# Tuning a nanobody against a lipoyl-binding domain

The target is a lipoyl-binding domain-containing protein from Thermodesulfobacteriota, and the sequence may be just one domain of it. The site combines a β-strand, the neighboring loops and a short helical stretch. The binder is a 123-residue nanobody, numbered sequentially rather than by an antibody scheme. All structures and binding outcomes here are model predictions, not measurements.

Target: MITLIQVPRHAAGLMNRVPKKIRRIILIEWLKKDGEPVDDGEPVVVLNTVKASIEMVSEASGHTFHLLKVGDRVVVGDILGVVADNRAEFLEYKKHNLNNLV

Starting nanobody: QVQLVESGGGLVQAGGSLRLSCAASGFTFNASVMGWYRQAPGKEREFVAAIDLPYGFLYYADSVKGRFTISRDNAKNTVYLQMNSLKPEDTAVYYCAVSTENVWDMLNRTTYWGQGTQVTVSS

At the start, the binder's Leu58 and Tyr60 form backbone hydrogen bonds with target Glu55 and Ser53, while CDR3 reaches target His10, Asn16 and Arg17. Each round modifies the best design so far, called the template, and is compared with it.

## Round 1: Y55F+G56I

Y55F+G56I ranks worse, so the starting design remains the template. Both original CDR2 residues only graze target Val57. The variant cannot be placed on the target with confidence, which leaves no contacts to explain the result.

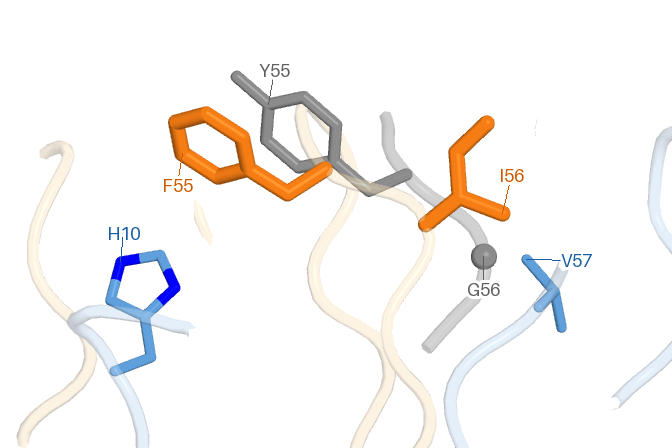
Y55F+G56I near target His10 and Val57, with old side chains in gray, new ones in orange and target residues in blue. Throughout, dashed lines are the polar contacts of just the one model drawn; the discussion ignores those that don't recur across predictions.

## Round 2: G56R+F57Y

With G56R+F57Y, predicted affinity is far higher, and the variant becomes the template. Where Gly56 only brushed target Val57, Arg56 forms a salt bridge with target Asp40. Tyr57 keeps the phenylalanine's packing against target Pro8, Met56 and Val57 and adds a hydrogen bond to Glu59.

Both substitutions plausibly help by giving acidic target residues a partner. Elsewhere, the binder's Phe47 gains contact with target Leu14, Tyr55 with Glu59, and Asn102 with His10.

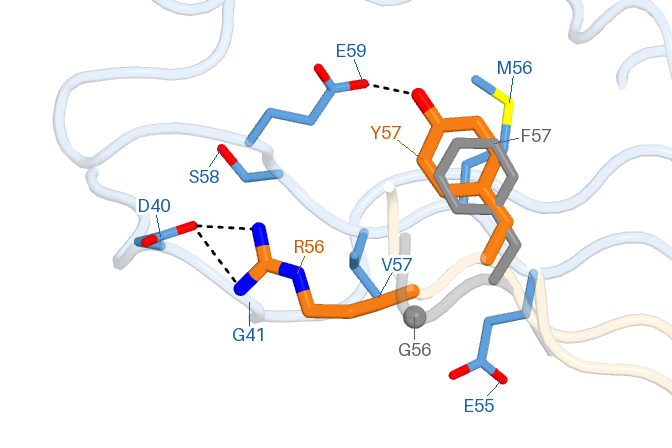
G56R+F57Y with target Asp40, Met56, Val57 and Glu59.

## Round 3: V33P+R56L+V103T

This trio ranks far worse and is dropped. Leu56 makes a backbone hydrogen bond with target Val57 and rests against Glu59, but has no charge to offer Asp40. Pro33 and Thr103 also give up the valines' contacts with target His10. The missing salt bridge is a likely cost, though not an isolated one.

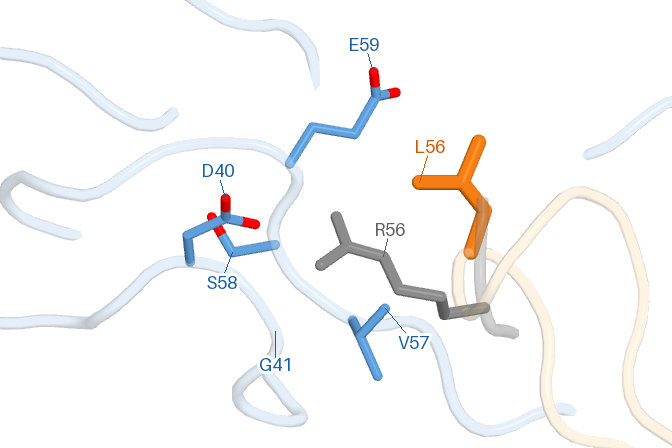
R56L near target Asp40, Val57 and Glu59.

## Round 4: L58H+W104Y

The template stays, as L58H+W104Y is inferior by the score. His58 keeps the backbone link to target Glu55 and adds another hydrogen bond to it. In CDR3, however, Trp104 lay against target His10, whereas Tyr104 only skims Gly13. The binder's Phe47 also leaves target Leu14, so lost packing may outweigh the added bond.

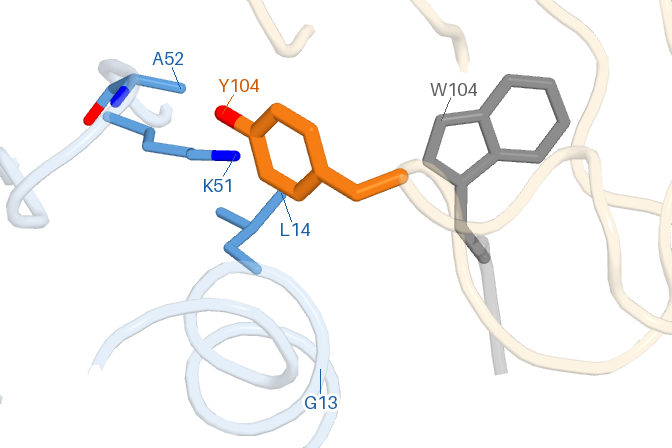
W104Y near target Gly13 and Leu14, with the old binder overlaid on the new pose.

## Round 5: R56K+V103R

Predicted affinity is far lower for R56K+V103R, and neither is kept. Lys56 retains the positive charge yet loses the bridge to target Asp40, perhaps because it lacks arginine's reach and broad guanidinium group. Arg103 finds no stable partner in place of the valine's light contact with target His10, and may share the blame.

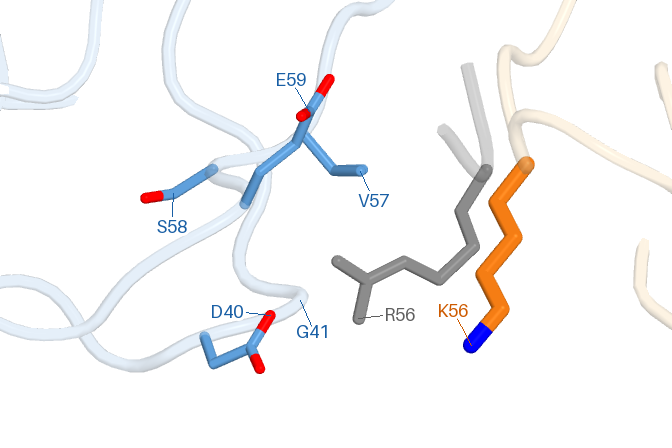
R56K near target Asp40, Val57 and Glu59.

## Round 6: D52P+Y55F

D52P+Y55F ranks worse and is discarded. Asp52 lightly touched target His10 and Tyr55 leaned on target Glu59, but neither replacement holds a contact. Proline may also reshape CDR2, which would fit the binder's Tyr57 slipping off target Val57.

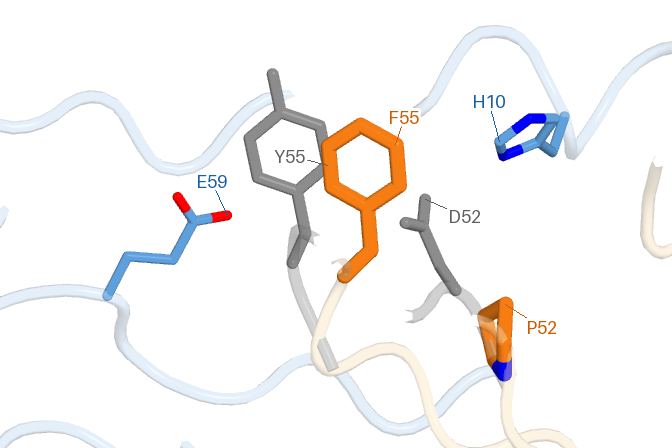
D52P+Y55F with target His10 and Glu59.

## Round 7: Y59V+E101N+V103N

These three substitutions leave the ranking about level, and the template is retained. Val59 still packs against target Leu14 and Ile54, although it loses the tyrosine's contact with His10. Neither Asn101 nor Asn103 engages the target steadily. A smaller hydrophobic residue thus seems tolerable at 59, possibly helped by the binder's Trp104 settling against target Ala11 and Ile54.

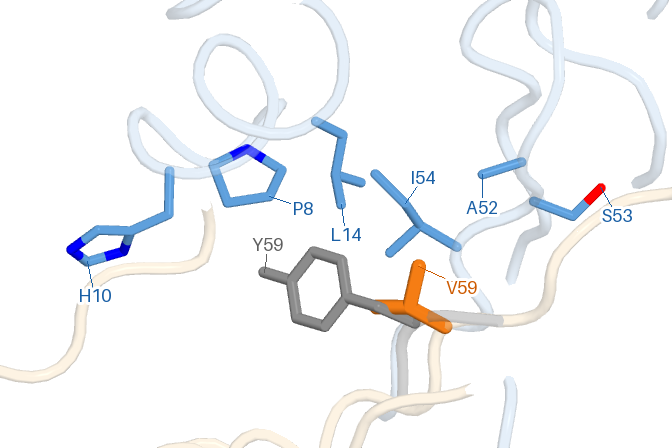
Y59V with target His10, Leu14 and Ile54.

## Round 8: L58Y+V103Y

By the score, L58Y+V103Y is far inferior, so the template holds. Tyr58 preserves the backbone bond with target Glu55, but its packing shifts from that residue to Val57. Tyr103 makes no lasting contact. Target Arg17 swaps partners from the binder's Glu44 to Asp105, and target Leu14 loses Phe47, suggesting that the added bulk disturbs the wider fit.

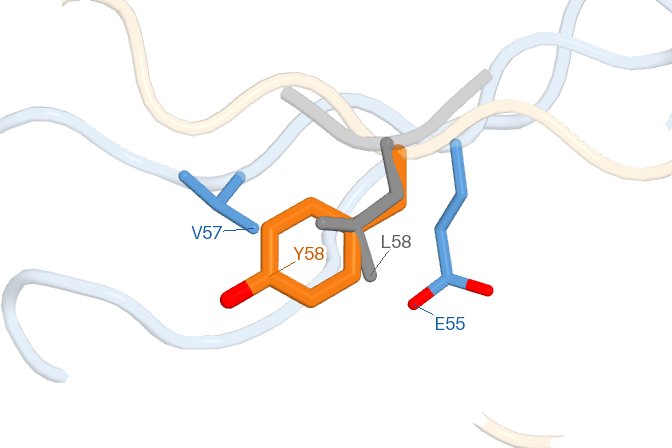
L58Y beside target Glu55 and Val57.

## Round 9: L58K+L107F

L58K+L107F ranks better and is carried forward as the template. Lys58 keeps the backbone bond with target Glu55 while giving up the leucine's packing. Its charge may suit that acidic neighbor, although no salt bridge appears. Phe107 packs against target Arg17, which Leu107 had only grazed in the previous template. Aromatic rings pair well with arginine, but either substitution could supply the gain.

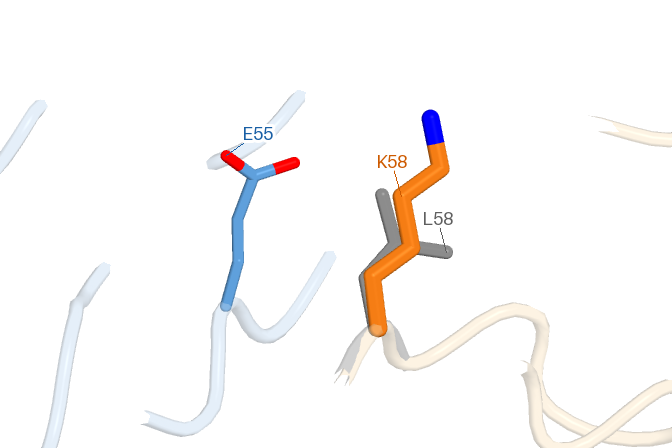
L58K beside target Glu55.

## Round 10: R56Y+Y57F

R56Y+Y57F has far lower predicted affinity and is set aside. Tyr56 merely brushes target Val57, abandoning the Asp40 salt bridge. Phe57 still covers target Pro8, Met56 and Val57 but has no hydroxyl for Glu59. With the other contacts intact, this points to the value of the two polar interactions together.

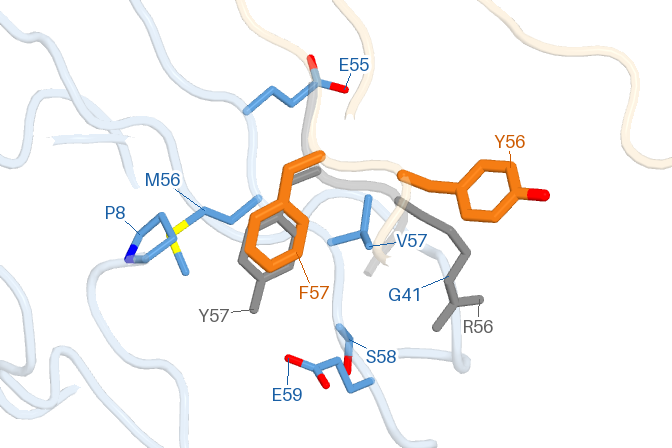
R56Y+Y57F with target Pro8, Met56, Val57 and Glu59.

## Round 11: Y59S+D105V

The pair ranks far worse, leaving the template unchanged. Ser59 still meets target Leu14 and Ile54, but loses His10 and offers little nonpolar surface. Val105 cannot reproduce the aspartate's hydrogen bond to target Asn16. The bond from the binder's Tyr57 to target Glu59 also disappears, so several losses probably add up.

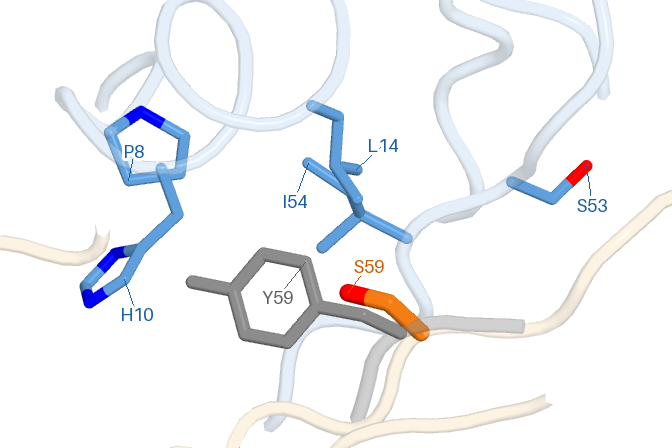
Y59S with target His10, Leu14 and Ile54.

## Round 12: V33I+Y59N+F107Y

This combination is far inferior by the score and is not adopted. In the template, Val33 grazes target His10, Tyr59 packs against His10, Leu14 and Ile54, and Phe107 lies on Arg17. The variant has no reliable pose, so a mismatch between polar Asn59 and that largely hydrophobic patch is only a guess.

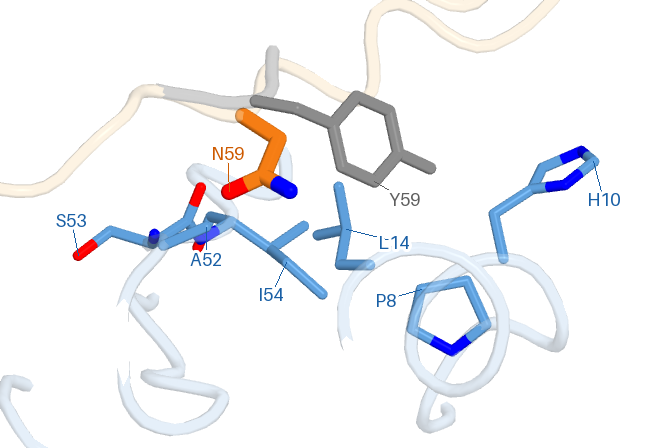
Y59N near target His10, Leu14 and Ile54, with the variant overlaid on the earlier design's pose.

## Round 13: K58I+Y59F

For K58I+Y59F, predicted affinity is far lower, and the template stands. The local contacts explain little: Ile58 keeps the backbone bond with target Glu55, and Phe59 packs against the same residues as the tyrosine. Next door, though, the binder's Tyr57 loses target Val57 and Glu59 and meets His10, suggesting that CDR2 sits differently.

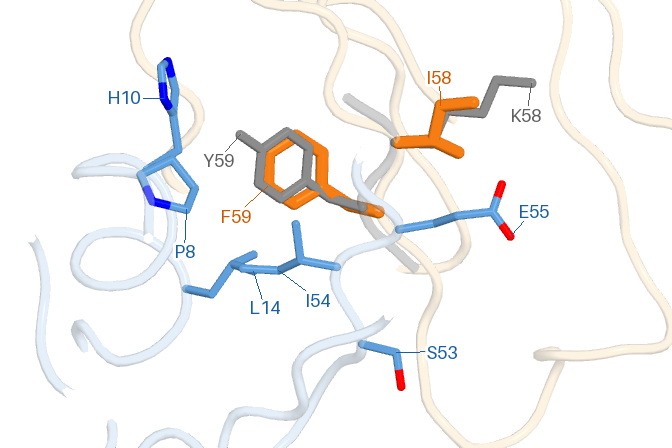
K58I+Y59F with target His10, Leu14, Ile54 and Glu55.

## Round 14: Y57I+W104S

Y57I+W104S ranks worse and is not kept. Ile57 holds only target Pro8, losing Met56, Val57 and the hydrogen bond to Glu59. Ser104 trades the tryptophan's faint contact with target Gly13 for a faint one with His10. Losing the ring and hydroxyl at 57 seems the likelier cause.

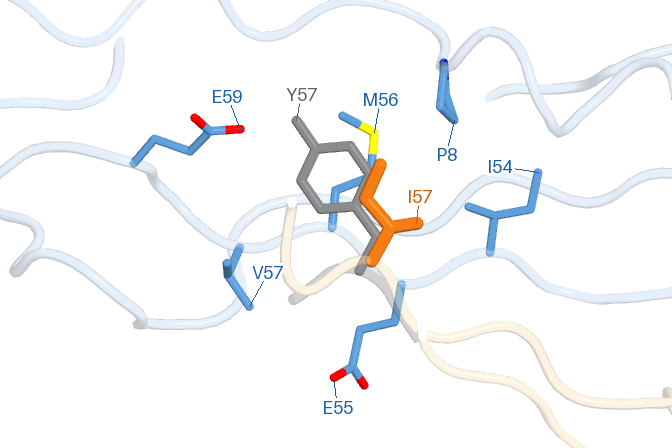
Y57I with target Pro8, Met56, Val57 and Glu59.

## Round 15: Y55S+W104E+R109N

Y55S+W104E+R109N is superior by the score and takes over as the template. Ser55 only skims target Val57 and Glu59, where the tyrosine packed on Glu59. Glu104 packs against target Ala12, whereas Trp104 just grazed Gly13. Position 109 has no steady contact before or after.

The binder's Met106 now lies against target His10 and Leu14, while Phe107 leaves Arg17. CDR3 may be seating better on the helix, but no single substitution can be credited.

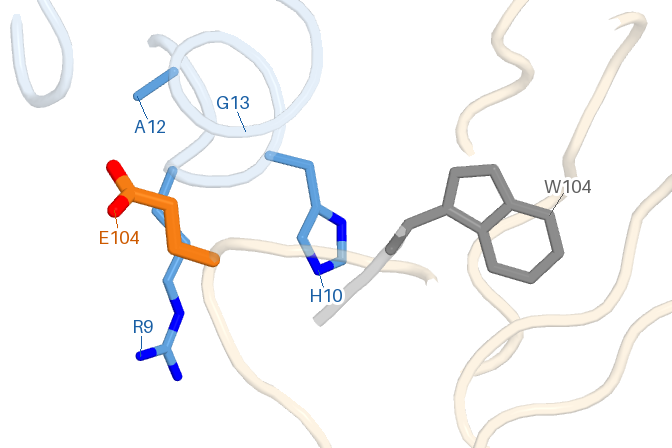
W104E near target Arg9, His10, Ala12 and Gly13, with the old binder overlaid on the new pose.

## Round 16: S55T+R56K+E104Q

Predicted affinity is lower with S55T+R56K+E104Q, so the template remains. Thr55 makes the same light contacts as serine. Lys56 approaches target Asp40 but again forms no salt bridge. Gln104 only brushes target Arg9, His10, Ala12 and Gly13, and the binder loses both Met106's packing and a hydrogen bond from Tyr59 to target His10. The cost probably comes from both CDR2 and CDR3.

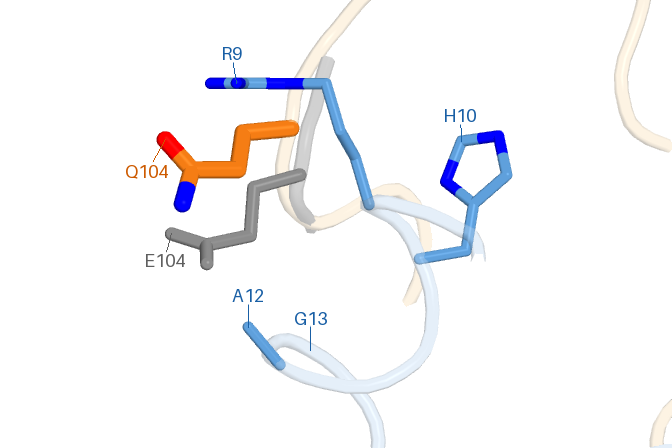
E104Q with target Arg9, His10, Ala12 and Gly13.

## The best design and what the target wants

The best design comes from round 15 and carries Y55S+G56R+F57Y+L58K+W104E+L107F+R109N. It ranks far better than the start, and its interface is predicted with confidence.

Final nanobody: QVQLVESGGGLVQAGGSLRLSCAASGFTFNASVMGWYRQAPGKEREFVAAIDLPSRYKYYADSVKGRFTISRDNAKNTVYLQMNSLKPEDTAVYYCAVSTENVEDMFNNTTYWGQGTQVTVSS

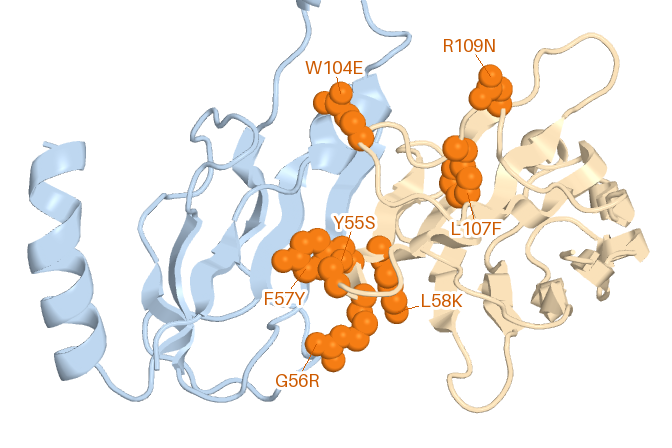
The whole final complex, with the target in pale blue, the binder in pale orange and side chains that differ from the start as orange spheres.

The predictions favor a CDR2 that complements the target's acidic residues and hydrophobic patches. Binder position 56 prefers arginine, bridging to target Asp40. Position 57 prefers tyrosine, with its ring on target Pro8, Met56 and Val57 and its hydroxyl toward Glu59. Tyr59 covers target His10, Leu14 and Ile54, though valine was tolerated in one combination.

Backbone bonds from binder positions 58 and 60 to target Glu55 and Ser53 hold the strand, with lysine the favored residue tried at 58. The framework helps through Asp62, which bonds to target Asn48 and Ser53, and Phe47, which packs on Leu14. In CDR3, the favored arrangement puts Glu104 against target Ala12, Asp105 on Asn16, and Met106 against His10 and Leu14.

The predictions argue against replacing Arg56, even with lysine, removing the ring or hydroxyl at 57, placing small polar residues at 59, or adding bulk at 103. Because every round combined substitutions, these preferences remain inferences.